User: What surface of the target does this binder cover?

Reply: The nanobody covers a mostly helical patch of an HNH endonuclease, formed by the C-terminal stretch and part of an earlier helix. All structures and binding effects here are computed, and none has been checked by experiment.

User: These are the starting sequences, numbered sequentially rather than by an antibody scheme.

Target: MVKTYVKDGIEYTSSNHRMIYNPEFHFKHNKAWTLKDIAYLCGMWESTKKKDISLALGRTEGTCMSKVCGLKKRGEFNRYKRMFKEV

Starting binder: QVQLQESGGGLVQPGGSLRLSCAASGDTSNILSTGWYRQAPGHQRELVAVKYKSGSADYTESVKGRFTISRDNARKMVYLQMNSLKPEDTAVYYCNALGRDPSSRGNELEEYWGQGTQVTVSS

In silico complex, binder last:
């Protein structure tokens, strides 16, 4: 059983203080990733708090971490990072 | 719109060489990078080489020093020179381009795929 707490009406995990799935914040949950959002994810990943990336994309931190892991495994992470920064 | 056509695949012995070509047609002025993916049966498609508009290139570790990606802007061609081929390089190779569509609101990102060309490395 994952232990959680509530702060200001929002539920978080006790272990790492991440927001539990909440549709008001994670509005793209289970929706397909767009190229724009993948580029944002990769371009911001190394310079921005994961919490802030999560909120900007409307997806949980766990979903964002899993997506980055897959992109790195397929060799795509740096390509999208460079595409974002070359705007 | 951009259309991509691969060629140059085939059967080759270990240690051999092949040169893949990717011909682009249509308006290529907004392409930011062109790359080669490969997919072996039962495996995820992976990016093996990419050439950026700036002229720089990235390679997956397993092909560094053996594969070279190059671009001919006048002919709208991207090439993958594959040397010292190994059985593990056997896959369908796909050309892929990423660009921006200036006609879309917000300069939306666009992705284009070729049909794929088979490379088989077998003794």
């Amino acid at each position: 059983m994952v232990k959680t707490y509530v702060k200001d009406g929002i539920e978080y995990t006790s272990s790492n203080h991440r927001m539990i799935y909440n549709p008001e914040f994670h509005f793209k949950h289970n929706k397909a990733w767009t190229l724009k959002d993948i580029a944002y994810l990769c371009g911001m990943w190394e310079s921005t708090k994961k919490k802030d990336i999560s909120l900007a994309l409307g997806r949980t931190e766990g979903t964002c971490m899993s997506k980055v892991c897959g992109l790195k495994k397929r060799g795509e992470f740096n390509r999208y990072k460079r595409m974002f920064k070359e705007v | 719109q951009v259309q991509l056509q691969e060629s140059g695949g085939g059967l080759v012995q270990p240690g051999g060489s092949l040169r893949l070509s990717c011909a682009a047609s249509g308006d290529t002025s907004n392409i930011l990078s062109t790359g080669w993916y490969r997919q072996a049966p039962g495996h995820q498609r992976e990016l093996v080489a990419v050439k950026y508009k700036s002229g720089s290139a990235d390679y997956t570790e397993s092909v560094k020093g053996r594969f070279t990606i190059s671009r001919d802007n006048a002919r709208k061609m991207v090439y993958l020179q594959m040397n010292s081929l190994k059985p593990e390089d056997t896959a369908v190779y796909y050309c892929n381009a990423l660009g921006r569509d200036p006609s879309s609101r917000g300069n939306e990102l666009e992705e284009y795929w070729g049909q794929g060309t088979q490379v088989t490395v077998s003794s």

Each step modifies the incumbent, the best design so far. What does E110P in CDR3 do?

Reply: Computed binding goes down. Both glutamate and proline only graze target L35, so the contacts do not explain the loss. Proline may restrict the loop unfavorably.

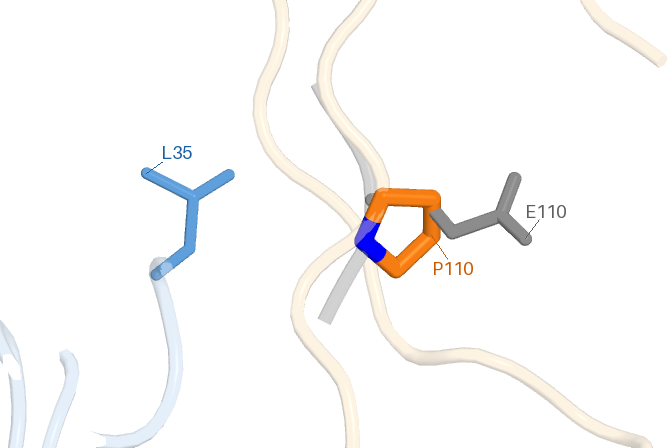
Binder mutation E110P beside target L35, with the old side chain gray, the new one orange and target residues blue. Each close-up shows one of several predicted models, with close polar atoms joined by dashes; only those that persist from model to model count as bonds in the text.

User: What about S33E/R100L?

Reply: The predicted loss is large. In CDR1, S33 hydrogen-bonds to target R79 through its side chain and backbone, while R100 in CDR3 brushes target M83 and V87. The variant has no reliable pose, so its contacts are unknown. Glutamate complements arginine in charge but may be too long here, though either mutation could be responsible.

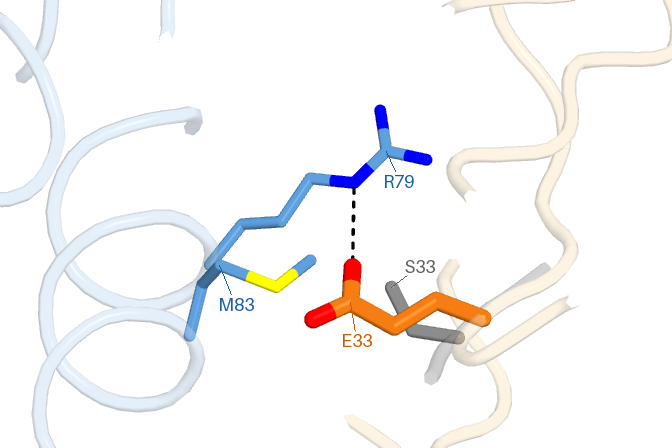
S33E with target R79 and M83.

User: How does Y52R/L98Q/L109I fare?

Reply: The modelled interface deteriorates sharply, leaving no trustworthy placement. Originally, Y52 in CDR2 lies against target R79 and R82. In CDR3, L98 rests on target R79, Y80 and M83, and L109 on L35 and M83. Adding positive charge near arginines and making a hydrophobic contact polar are both plausible costs, but they cannot be separated.

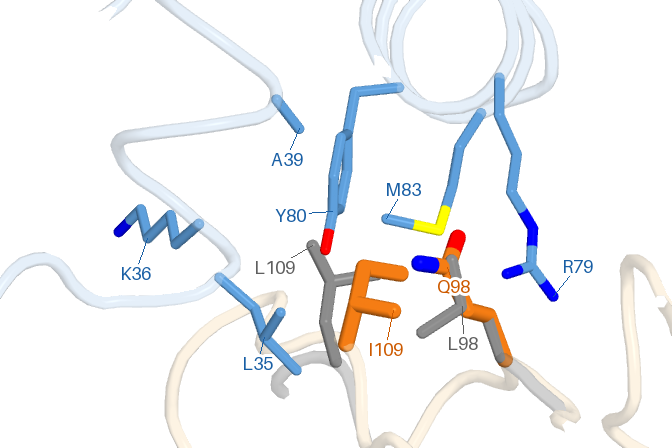
L98Q and L109I laid onto the earlier design's pose, with target L35, R79, Y80 and M83.

User: And S33Q/G35T/D58P?

Reply: Computed binding falls a long way, and the pose is uncertain. The mutations replace S33 and the neighboring G35, both at target R79, along with CDR2's D58, which hydrogen-bonds to target N78. Larger side chains might crowd R79, and proline cannot reproduce aspartate's bond.

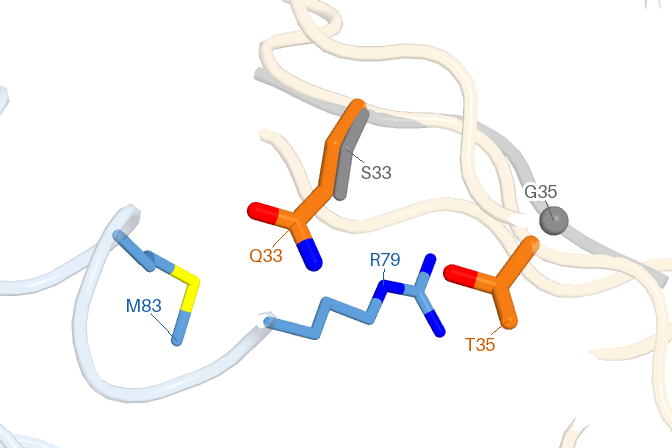
S33Q and G35T laid onto the earlier design's pose, with target R79 and M83.

User: What happens with S33Q/S56G?

Reply: It brings a predicted loss. Q33 still hydrogen-bonds to target R79 and also leans on M83, but G56 in CDR2 gives up serine's bond to target R82. Elsewhere, binder Q44 loses its packing on target R74, L47 its backbone bond to R74, and N96 its backbone bond to R79. This suggests the binder shifts, though neither mutation is isolated.

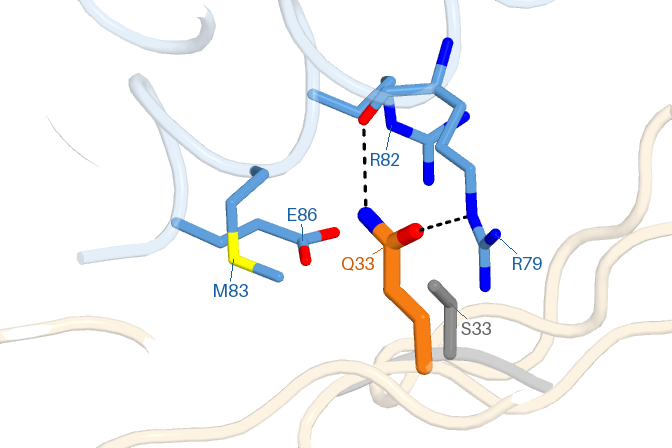
S33Q with target R79, R82, M83 and E86.

User: What does D58R do alone?

Reply: The modelled interface deteriorates badly. With the aspartate that bonds to target N78 replaced, no dependable pose emerges. A long, positive side chain probably suits this arginine-rich surface poorly.

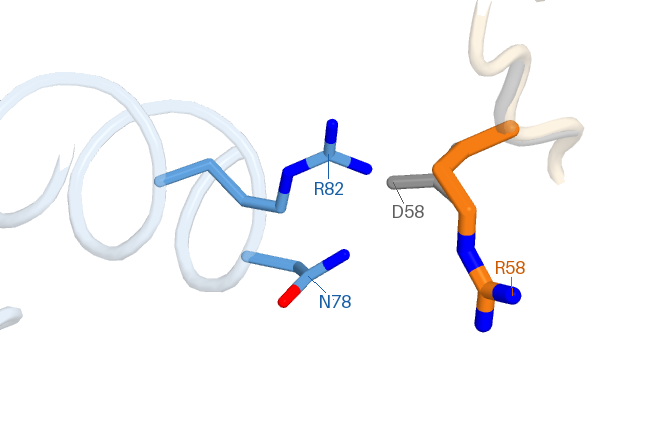
D58R laid onto the earlier design's pose, with target N78 and R82.

User: And S54D, in CDR2?

Reply: Computed binding goes up, making this the incumbent. The serine's hydrogen bond to target R82 becomes a salt bridge. Aspartate adds a complementary charge with little extra length, which likely explains the gain.

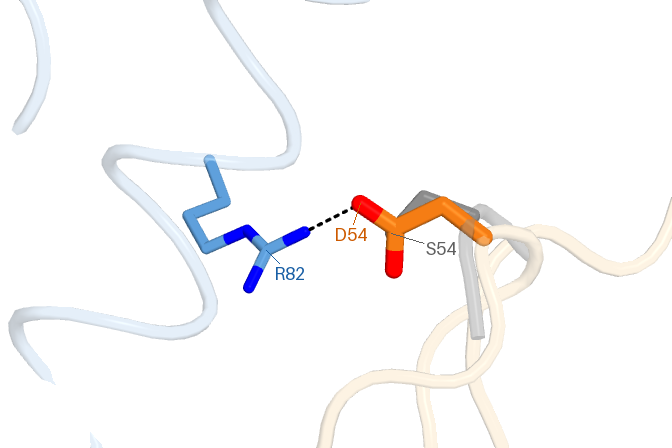
S54D with target R82.

User: How about D54Y/A97G?

Reply: The result is a predicted loss. Y54 holds no stable contact with the target, so the salt bridge to R82 is gone. Binder position 97, in CDR3, only skims target R79 as either alanine or glycine. The missing charge pair is the likelier cause.

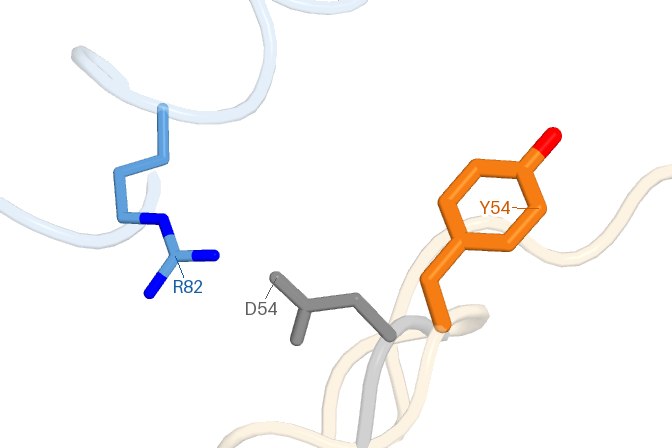
D54Y with target R82.

User: What comes of G99I/E108D/L109Y, all in CDR3?

Reply: The modelled interface improves, and all three mutations enter the incumbent. Y109 keeps leucine's packing on target L35 and M83, extends to K36 and A39, and hydrogen-bonds to the M83 backbone. D108 comes lightly against target K36, where E108 had no lasting contact, and I99 loses glycine's faint touch on M83. Tyrosine's broad ring and hydroxyl offer the clearest explanation, although the mutation is not tested alone.

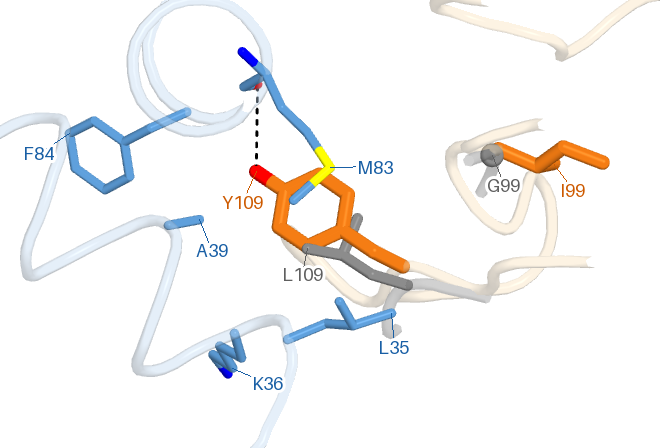
L109Y and G99I with target L35, K36, A39, M83 and F84.

User: And L32W/G106R/E111Q?

Reply: Computed binding stays about level, so the incumbent stands. In CDR1, L32 lies against target M83 and E86, while W32 also covers R79 and R82 and hydrogen-bonds to E86. In CDR3, R106 newly grazes target K36, and Q111 packs on L35 as glutamate does. The extra contacts bring no net benefit in this combination.

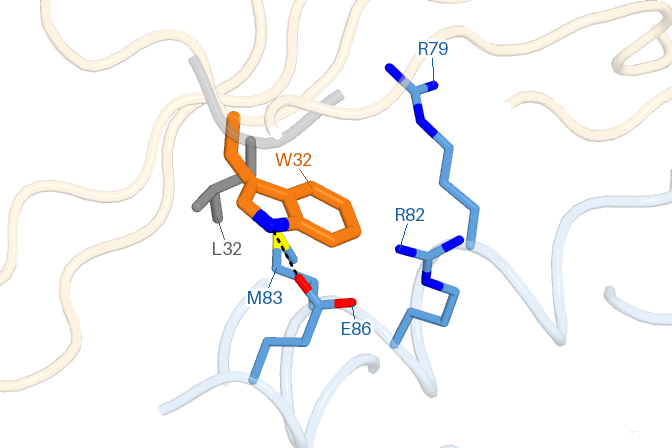
L32W with target R79, R82, M83 and E86.

User: What does E111Q do by itself?

Reply: The modelled interface is essentially unchanged in quality, and the mutation is not kept. Glutamine preserves the packing on target L35, which binder L98 now also reaches. The charge at 111 appears dispensable.

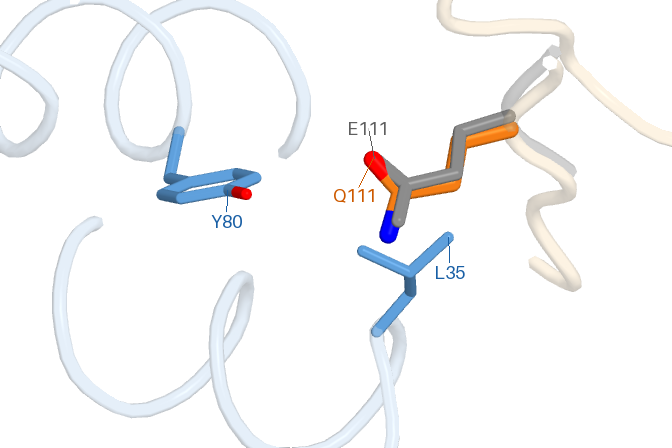
E111Q with target L35 and Y80.

User: What about S33G?

Reply: There is a large predicted loss. Glycine barely reaches target M83, and the serine's hydrogen bonds to R79 disappear. Binder Y37 gains packing on R79 and E111 forms a salt bridge with it, but binder E46, L47 and V50 lose packing on target R74, E76 and R79, respectively. The small hydroxyl side chain seems to help seat R79 and the framework around it.

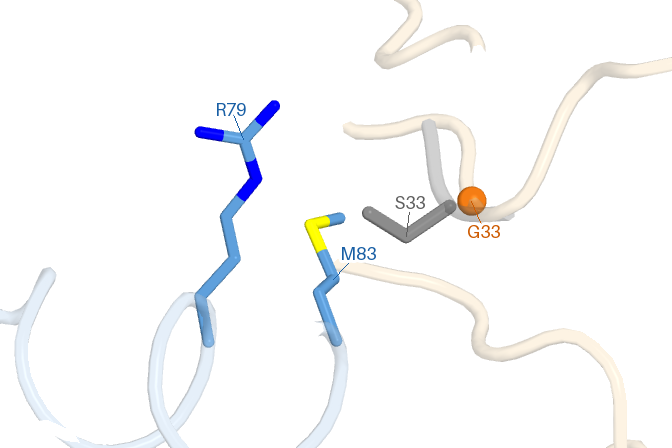
S33G with target R79 and M83.

User: And D54S/N107G/Y109L?

Reply: Computed binding goes down. S54 only brushes target R82 in place of the salt bridge, and G107 drops asparagine's light contact with K36. L109 retains target L35 and M83 but gives up K36, A39 and the backbone bond. New packing on M83 by binder S33 and Y52 does not compensate. This fits a benefit from D54 and Y109 without showing their separate shares.

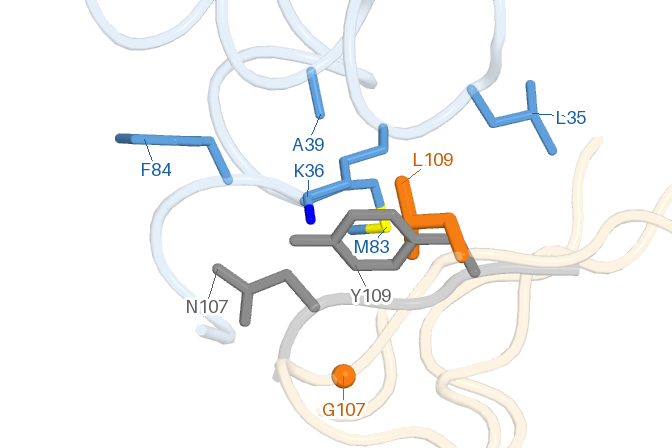
Y109L and N107G with target L35, K36, A39, M83 and F84.

User: How does S33P fare?

Reply: The modelled interface deteriorates severely. Proline has neither a hydroxyl nor a backbone NH, and it makes no persistent target contact where serine bonds to R79. Binder Q44 and E46 also lose their packing on target R74, and L47 its backbone bond there. As with glycine, the disturbance reaches the framework.

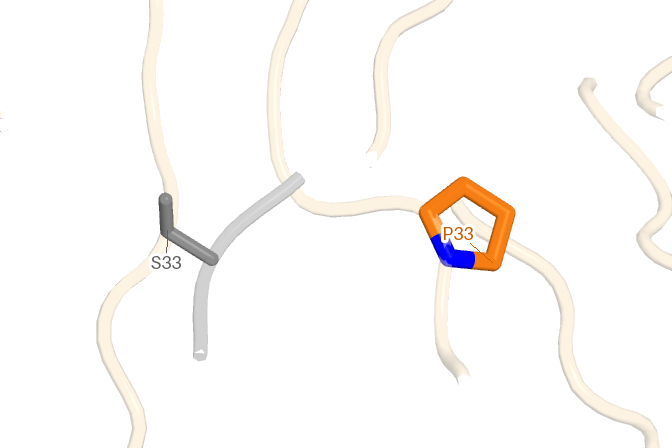
S33P, with the old binder laid onto the new pose and no target residue close enough to be drawn.

User: What about L32W/I99G?

Reply: This gives a predicted gain and becomes the incumbent. W32 extends leucine's packing on target M83 and E86 to R79, R82 and V87, and hydrogen-bonds to E86. Neither residue at binder position 99 holds a steady contact. Binder Y109 now reaches V87, while R100 loses a bond to the E86 backbone. The large indole plausibly helps, but L32W brings no gain alongside G106R/E111Q, so those partners may have masked it, or restoring G99 may matter.

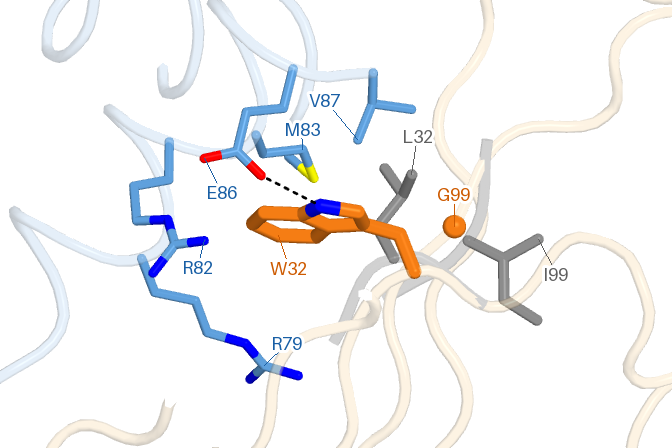
L32W and I99G with target R79, R82, M83, E86 and V87.

User: And W32T/T34E/N96Q?

Reply: Computed binding drops. T32 merely grazes target M83, giving up tryptophan's broad coverage and its bond to E86. Binder position 34 stays marginal to R79, and Q96 in CDR3 keeps a side-chain bond to R79 but loses the backbone one. Binder R100 gains bonds to the backbone of target M83 and F84, while framework Y37, E46 and L47 lose contacts with E76 or R74. Shrinking position 32 probably contributes, but is not isolated.

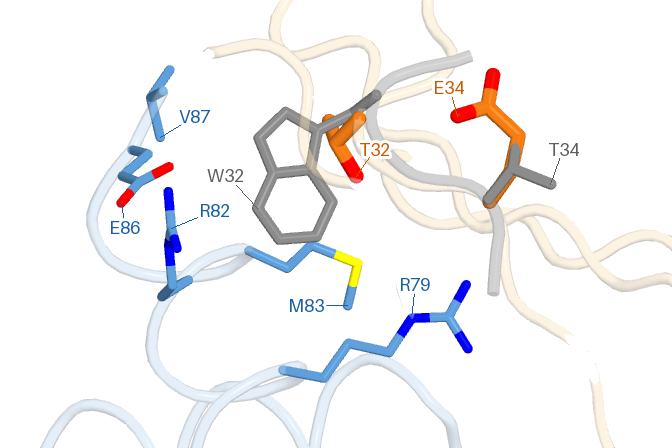
W32T and T34E with target R79, R82, M83, E86 and V87.

User: Which design comes out best overall?

Reply: The incumbent after L32W/I99G, which differs from the start by L32W/S54D/E108D/L109Y. Its computed binding is far above the start's, and its interface is confidently modelled.

Final binder: QVQLQESGGGLVQPGGSLRLSCAASGDTSNIWSTGWYRQAPGHQRELVAVKYKDGSADYTESVKGRFTISRDNARKMVYLQMNSLKPEDTAVYYCNALGRDPSSRGNDYEEYWGQGTQVTVSS

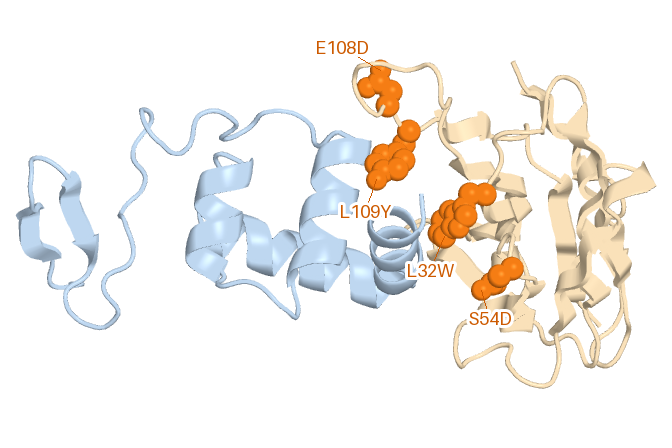
The whole final complex, with the target pale blue, the binder pale orange and side chains that differ from the start as orange spheres.

User: So what does this target want from a binder?

Reply: The predictions favor a close fit around target R79, with hydrogen bonds from binder S33, Y37 and N96 and packing from L47, V50, Y52 and L98. Serine is the preferred residue at 33 among those tried. The framework also holds target R74 and E76, through contacts that often disappear in weaker variants.

In CDR2, the predictions favor short acidic or polar side chains: D54 and S56 for target R82, and D58 for N78. Large aromatics appear to suit the surface around target M83, with W32 reaching toward E86 and Y109 toward L35, K36 and A39, although both arrive with other mutations. Position 111 accepts glutamate or glutamine.

The models argue against glycine or proline at 33, proline at 110 and arginine at 58. With less certainty, they also discourage longer side chains at 33, tyrosine at 54, and smaller residues at 32 and 109.